The target is a peptidase inhibitor I78 family protein from Sphingomonas.

Target sequence: MMRLVTLLPLAFAAAACTPVDQAPPDAATPPSGAQCDATDVRALLGRMADAATVEEARTRAGARTVRQYVTGSALTMDFRPDRLNIETASDGTIVKVSCG

Starting antibody Fv, numbered sequentially along each chain: VH: QVQLVQSGAEVKKPGSSVKVSCKASGGTFSLDMVSWVRQAPGQGLEWMGWIFTTYGRTNYAQKFQGRVIITADESSNTAYMELNSLKSEDTAVYYCAKHDITVKNKNTVTLFSFFDIWGQGTMVTVSS VL: DIVLTQTPLSLPVSLGDQASISCRSSQSLQLSEGESYLHWYLQKPGQSPKLLIYKASNRFSGVPDRFSGSGSGTDFTLKISRVEAEDLGVYFCSQGLIGTPITFGAGTKLELK

In silico complex, binder last:
């Protein structure tokens, strides 16, 4: 007679308002100490922020994590040199990318 | 530096169509976002619509929905605006305008809904 | 659509004067982080418009520091501290976020007295 457990996650509510940092799959995790560079992510502006595009953006930027949020969201005021930030319009269009 | 070069002036009869071209030169016409804006003689500016050139995604002002078609050809770095069923009140200068993408530094790249580069304008006159 | 109302429609000046142009929006243009999507353009006679100020207060590259923009929400102002001859023309305010129609004010003609 053993029940349960539970550990329930939290995860997935990410939808909308305040983004949650997501660690991407480890296929191309950059080395410790790497710096995010958003210059090559410019080519992805205007695309829909689907999961494949977000992972491509992370890899091009050399970032370990991604924070995705809609324009106007409140963001934490921390700076993370290995994080890529992806701002979207309400329809999911990528309109800004930044490191930090 | 990118420049937007538009096709030459056109004179059209009511009921016909016009297609104006806008070619990026002097750099890369990046596959970003281009708007078309018109200005009737002596009047203000009127936004007609935009295109994201990478996907051909468009958005048209309600006034032009059903009459305007905005397209882009990535291989030639050219955007186009076609306006159908022309009327005398469509007489105007038609501008293409690039939405800005600013690479502020290696850490920030932003697409804006303001126009950093404008074409020279194309006069379209509709008269019988 | 968001209506932008510019005042005055005509602004006669002498060279060296300070000039001030108002743009009022029918709806708030302010994002929750304090940015406002209101922009200013100058169209000199016979030319295409050129960007002066973006997001209410940011001067575009190459724009002299005698131009400044201010305001938030619904009320915005463009100021020229000392008008020069190359500043003459029509000034337009404009607003837009991606996903909404872009609109312009009717324009303010800055002209010599």
């Amino acid at each position: 007679m053993m029940r349960l457990v539970t550990l329930l996650p939290l995860a997935f509510a990410a939808a909308a308002c305040t983004p949650v940092d997501q660690a991407p799959p480890d296929a191309a995790t950059p080395p410790s100490g790497a710096q995010c560079d958003a210059t090559d992510v410019r080519a992805l502006l205007g695309r829909m922020a689907d999961a494949a595009t977000v992972e491509e953006a992370r890899t091009r930027a050399g970032a370990r994590t991604v924070r995705q949020y809609v324009t106007g969201s409140a963001l934490t005021m921390d700076f993370r040199p290995d994080r890529l930030n992806i701002e979207t319009a309400s329809d999911g269009t990528i309109v800004k990318v930044s490191c930090g | 530096q990118v420049q937007l070069v538009q096709s030459g002036a056109e004179v059209k009869k009511p009921g016909s169509s016009v297609k104006v071209s806008c070619k990026a030169s002097g750099g890369t016409f990046s596959l970003d976002m281009v708007s078309w804006v018109r200005q009737a003689p002596g009047q203000g500016l009127e936004w007609m619509g935009w295109i994201f050139t990478t996907y051909g995604r468009t958005n048209y002002a309600q006034k032009f929905q059903g009459r305007v078609i905005i397209t882009a050809d990535e291989s030639s770095n050219t955007a186009y605006m076609e306006l159908n069923s022309l009327k005398s009140e469509d007489t105007a200068v038609y501008y293409c305008a690039k939405h800005d993408i600013t690479v502020k530094n290696k850490n920030t790249v932003t697409l804006f809904s303001f126009f950093d580069i404008w074409g020279q304008g194309t006069m379209v006159t509709v008269s019988s | 659509d968001i209506v932008l109302t510019q005042t005055p429609l005509s602004l006669p000046v002498s060279l060296g004067d300070q000039a001030s142009i108002s743009c009022r929006s029918s709806q708030s243009l302010q994002l929750s982080e304090g940015e406002s999507y209101l922009h200013w353009y100058l169209q000199k006679p016979g030319q295409s418009p050129k960007l002066l100020i973006y997001k209410a207060s940011n001067r575009f590259s190459g724009v002299p520091d005698r131009f400044s923009g201010s305001g938030s929400g619904t009320d915005f102002t463009l100021k020229i501290s000392r008008v020069e001859a190359e500043d003459l023309g029509v000034y337009f305010c404009s607003q837009g976020l991606i996903g909404t129609p872009i609109t312009f004010g009717a324009g303010t003609k800055l002209e010599l007295k």

All structures and binding outcomes here are predicted from models of the target with the binder, not measured.

## Variant 1: heavy-chain 52

Heavy-chain phenylalanine 52, which rests against the target's Gly46 and Thr93, is mutated to arginine. The variant ranks lower than the starting design. It has no reliable modeled pose, so contacts cannot explain the drop, and the starting design remains the best so far.

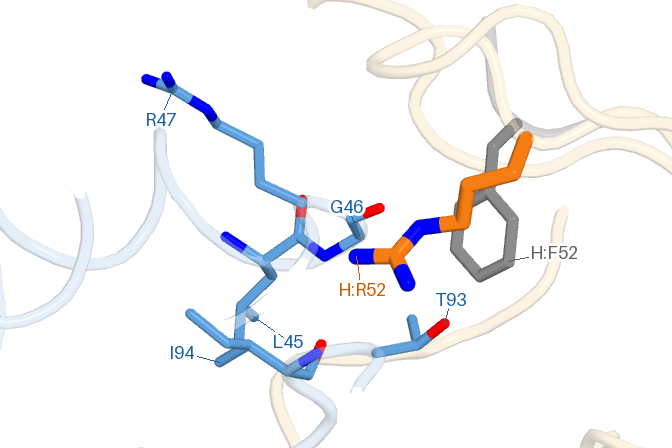
Heavy-chain phenylalanine 52 (gray) to arginine (orange), overlaid on the earlier pose near target Gly46 and Thr93 (blue). Throughout, dashed lines are the polar contacts of just the one model drawn; the text counts only contacts that most of the models share.

## Variant 2: heavy-chain 57 and 109

Heavy-chain arginine 57 changes to histidine, and valine 109 to arginine. Arg57 forms a salt bridge with target Asp91, hydrogen-bonds to Thr93 and the Gly46 backbone, and touches Met48. Val109 lies against target Ala38, Arg42 and Val97, pairing backbones with Val97.

The pair scores far below the starting design and is dropped. Its placement is uncertain. Histidine may fall short of Asp91, or the new arginine may repel Arg42, but the effects cannot be separated.

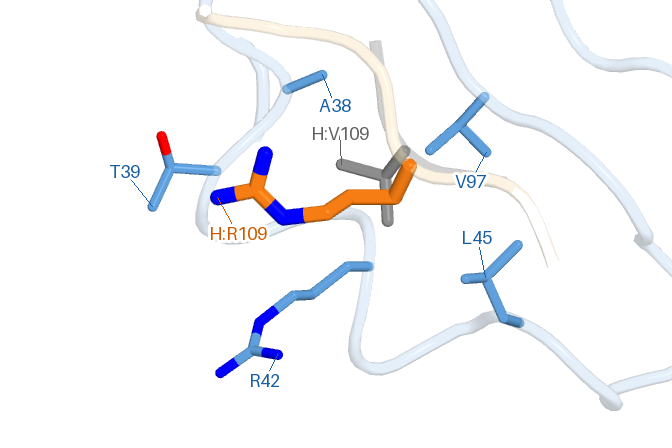
Heavy-chain valine 109 to arginine, with target Ala38, Arg42 and Val97.

## Variant 3: heavy-chain 57

Heavy-chain arginine 57, the partner of target Asp91, Thr93 and Gly46, becomes proline. This ranks much lower than the starting design, which stays. No dependable pose emerges. Proline has neither charge nor hydrogen-bond donors, so it probably forfeits the polar network and may also distort the loop.

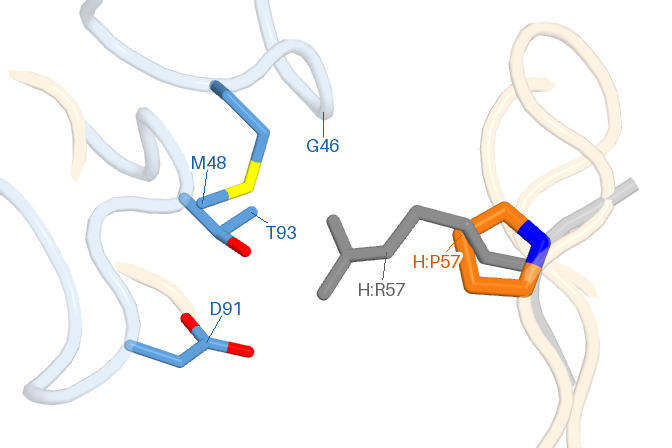
Heavy-chain arginine 57 to proline, overlaid on the earlier pose beside target Gly46, Asp91 and Thr93.

## Variant 4: light-chain 31

Light-chain leucine 31, in contact with target Thr71, is mutated to phenylalanine. The variant scores above the starting design and becomes the best design so far.

The ring only grazes Thr71 and Gly72. Elsewhere, heavy-chain Val109 gains contact with target Leu45, and light-chain Ile98 with Ala89 and Thr93. The benefit may therefore come from a shift in how the antibody sits.

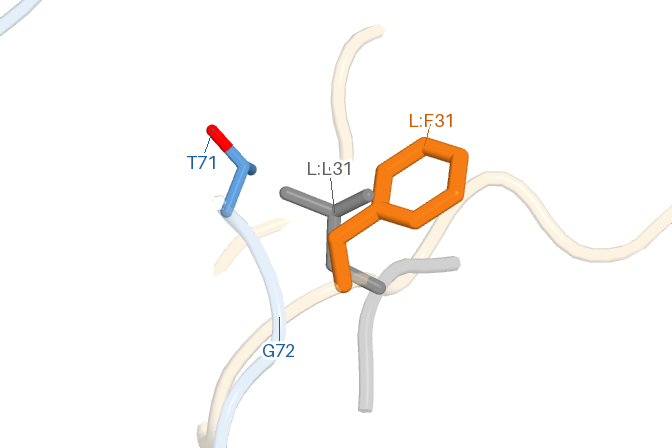
Light-chain leucine 31 to phenylalanine, with target Thr71 and Gly72.

## Variant 5: heavy-chain 52

Heavy-chain phenylalanine 52 to arginine returns, now alongside light-chain Phe31. The old ring still lies against target Gly46 and Thr93. This variant ranks far higher than the best design so far and replaces it.

Arg52 keeps the Gly46 contact and hydrogen-bonds to the backbone of target Ala43 and Leu45. Arginine suits exposed carbonyls at a helix end, which a phenyl ring cannot satisfy. Since the same mutation ranks lower in variant 1, its benefit appears to depend on Phe31, though the contacts do not show how.

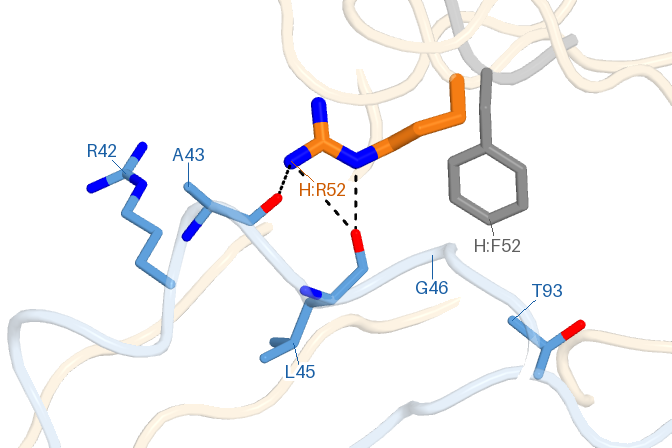
Heavy-chain phenylalanine 52 to arginine, with target Ala43, Leu45 and Gly46.

## Variant 6: heavy-chain 103

Heavy-chain valine 103, which only brushes target Thr39 and Arg42, becomes alanine. The result falls far below the best design so far and is discarded.

Alanine still skims Thr39. Light-chain Ile98 leaves target Ala89, while light-chain Leu97 meets Thr71. These small changes hardly explain the drop; valine may help shape the long third heavy-chain loop.

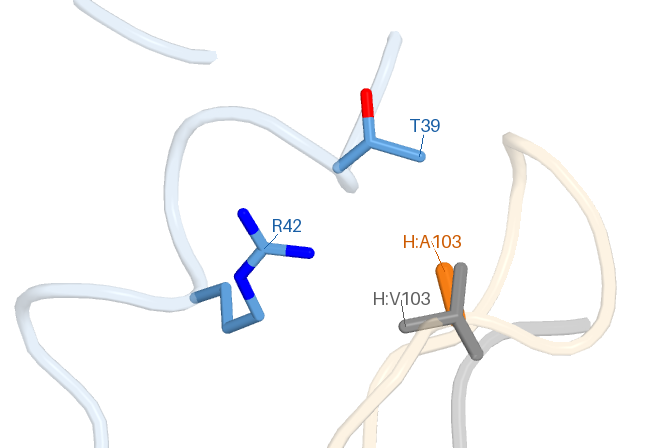
Heavy-chain valine 103 to alanine, with target Thr39 and Arg42.

## Variant 7: heavy-chain 111

Heavy-chain leucine 111 is mutated to arginine. The leucine nestles against target Leu45 and Val95 and pairs backbones with Val95. The variant ranks much lower and is not kept. The model cannot place it reliably, plausibly because a charged side chain is costly to bury against this hydrophobic patch.

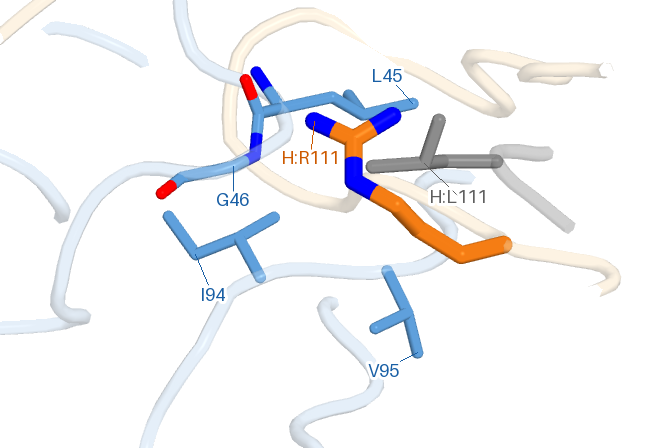
Heavy-chain leucine 111 to arginine, overlaid on the earlier pose near target Leu45 and Val95.

## Variant 8: heavy-chain 57

Heavy-chain arginine 57, which links target Gly46, Met48, Asp91 and Thr93, changes to lysine. The variant scores far below the best design so far, so arginine stays.

Lysine makes only faint contact with Gly46, and heavy-chain Arg52 and Tyr55 lose their hydrogen bonds to the target's Ala43 backbone. Positive charge alone seems insufficient. Arginine's broad guanidinium group can engage several partners at once, which would also fit the proline and histidine results.

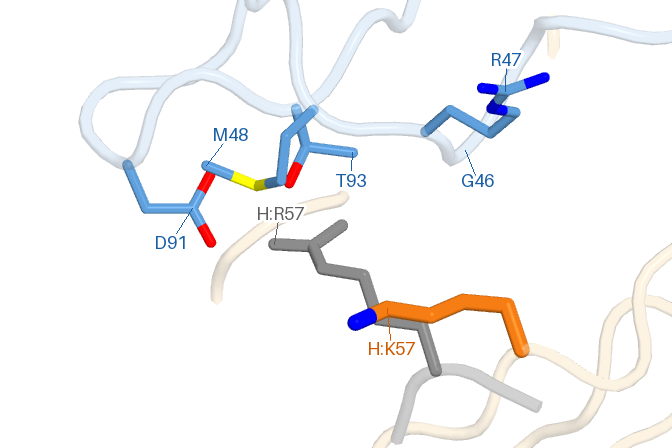
Heavy-chain arginine 57 to lysine, with target Gly46, Asp91 and Thr93.

## Variant 9: heavy-chain 32

Heavy-chain aspartate 32, salt-bridged to target Arg42, becomes isoleucine. The variant ranks about level with the best design so far and is not adopted.

Isoleucine gives up the bridge and just reaches target Leu45, while heavy-chain Tyr55 loses its bond to Ala43. Neither lost interaction appears essential, perhaps because water competes for these polar groups.

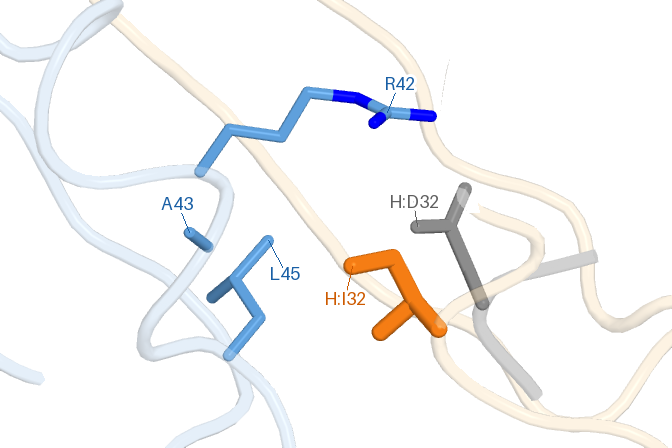
Heavy-chain aspartate 32 to isoleucine, with target Arg42 and Leu45.

## Variant 10: heavy-chain 110

Heavy-chain threonine 110, which lies against target Lys96, is mutated to isoleucine. It scores far lower, leaving the best design so far unchanged.

Isoleucine still touches Lys96, but contacts vanish between heavy-chain Arg52 and target Gly46, heavy-chain Thr108 and Lys96, and light-chain Ile98 and Ala89. The bulkier, nonpolar side chain may nudge the binder out of place.

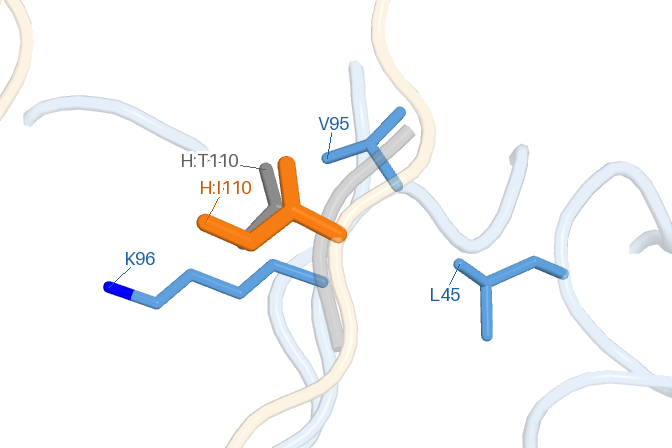
Heavy-chain threonine 110 to isoleucine, with target Val95 and Lys96.

## Variant 11: heavy-chain 55 and 111

This variant combines heavy-chain tyrosine 55 to phenylalanine with leucine 111 to proline. Tyr55 touches target Ala43 and Arg47 and hydrogen-bonds to the Ala43 backbone. Leu111 covers target Leu45 and Val95 and pairs backbones with Val95.

The combination ranks far lower and is set aside, with no trustworthy pose. Phenylalanine lacks tyrosine's hydroxyl, and proline lacks the backbone NH used in strand pairing. Either or both could be responsible.

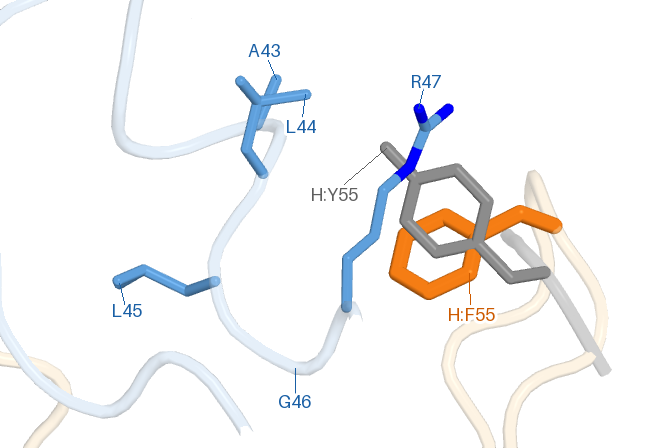
Heavy-chain tyrosine 55 to phenylalanine, with target Ala43 and Arg47.

## Variant 12: heavy-chain 108

Heavy-chain threonine 108, resting on target Lys96 and Ser98, becomes valine. This scores well below the best design so far, a large drop, and threonine is retained.

Valine only skims target Ala38, Lys96, Val97 and Ser98, and light-chain Ile98 loses Ala89. Because the two side chains are similar in shape, threonine's hydroxyl probably matters beside these polar target residues.

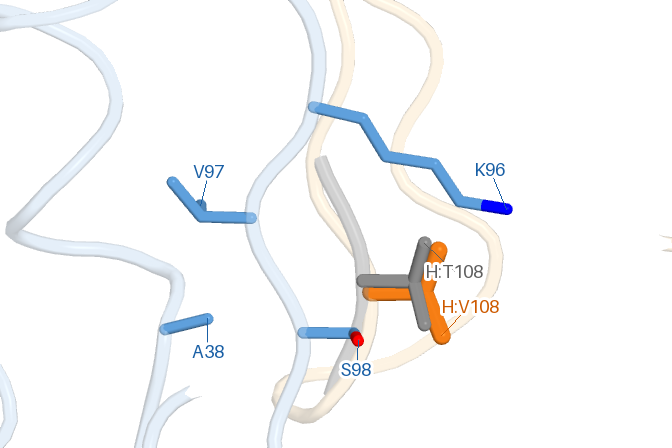
Heavy-chain threonine 108 to valine, with target Lys96 and Ser98.

## Variant 13: heavy-chain 111

Heavy-chain leucine 111, seated on target Leu45 and Val95, changes to isoleucine. The variant ranks much lower and is not carried forward.

Isoleucine keeps the Leu45 contact and the backbone bond to Val95, but no longer packs against Val95. New contacts elsewhere, including heavy-chain Arg52 with the target's Arg42 backbone, do not compensate. Together with the arginine result, this suggests that the site needs leucine's shape as well as its hydrophobicity.

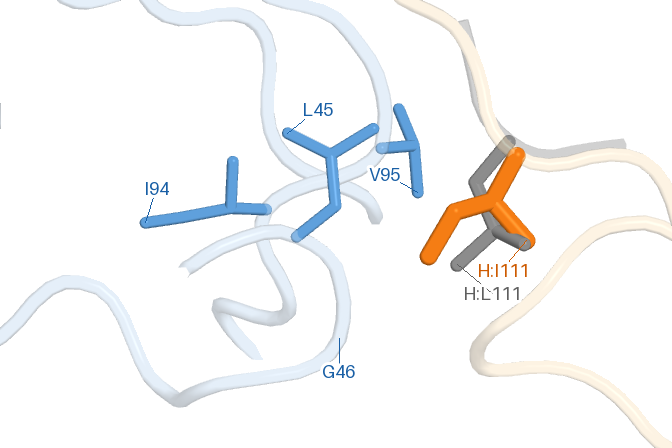
Heavy-chain leucine 111 to isoleucine, with target Leu45 and Val95.

## Variant 14: heavy-chain 32 and light-chain 98

Heavy-chain aspartate 32 becomes glutamate, and light-chain isoleucine 98 becomes phenylalanine. Asp32 forms a salt bridge with target Arg42, while Ile98 touches target Ala89, Thr93 and Val95. The pair scores above the best design so far, and both mutations are kept.

Glu32 preserves the bridge, Phe98 packs only against Val95, and heavy-chain Lys106 loses its backbone bond to target Ala38. Glutamate's reach or the ring's fit might help, but the contacts show no clear cause, and neither mutation is tested alone.

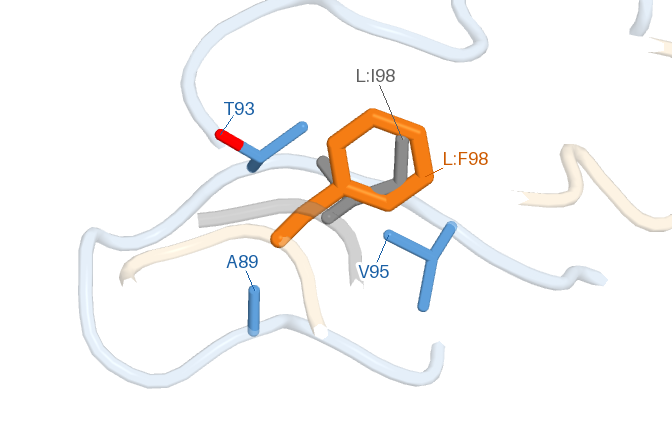
Light-chain isoleucine 98 to phenylalanine, with target Ala89, Thr93 and Val95.

## The resulting design

Variant 14 is the best overall. It carries heavy-chain Glu32 and Arg52 with light-chain Phe31 and Phe98, ranks far higher than the start, and has a confidently predicted interface.

Final sequence: VH: QVQLVQSGAEVKKPGSSVKVSCKASGGTFSLEMVSWVRQAPGQGLEWMGWIRTTYGRTNYAQKFQGRVIITADESSNTAYMELNSLKSEDTAVYYCAKHDITVKNKNTVTLFSFFDIWGQGTMVTVSS VL: DIVLTQTPLSLPVSLGDQASISCRSSQSLQFSEGESYLHWYLQKPGQSPKLLIYKASNRFSGVPDRFSGSGSGTDFTLKISRVEAEDLGVYFCSQGLFGTPITFGAGTKLELK

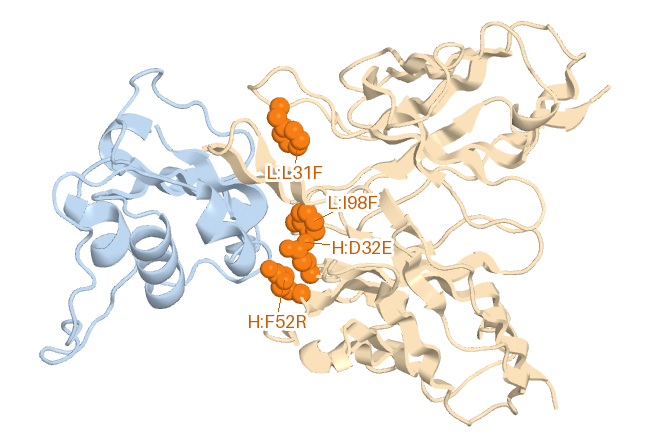
The final complex, with the target pale blue, the binder pale orange and side chains that differ from the start as orange spheres.

## What this target wants

The predictions favor a heavy-chain loop running along the target's last strand, with Asn107, Val109 and Leu111 pairing backbones with target Cys99, Val97 and Val95. Position 111 prefers leucine against Leu45 and Val95. Small, polar threonines suit positions 108 and 110 beside target Lys96, and Val103 is worth keeping despite its light contact.

They also favor heavy-chain Arg57 for target Asp91, Thr93 and Gly46, and heavy-chain Arg52 for the Ala43 and Leu45 backbone, provided light-chain Phe31 is present. Heavy-chain position 32 looks more tolerant, and its glutamate is supported only together with light-chain Phe98.

The models argue against replacing heavy-chain Arg57, putting charge at heavy-chain 111, or making heavy-chain 108 and 110 nonpolar. Even conservative swaps at these positions carry large predicted costs.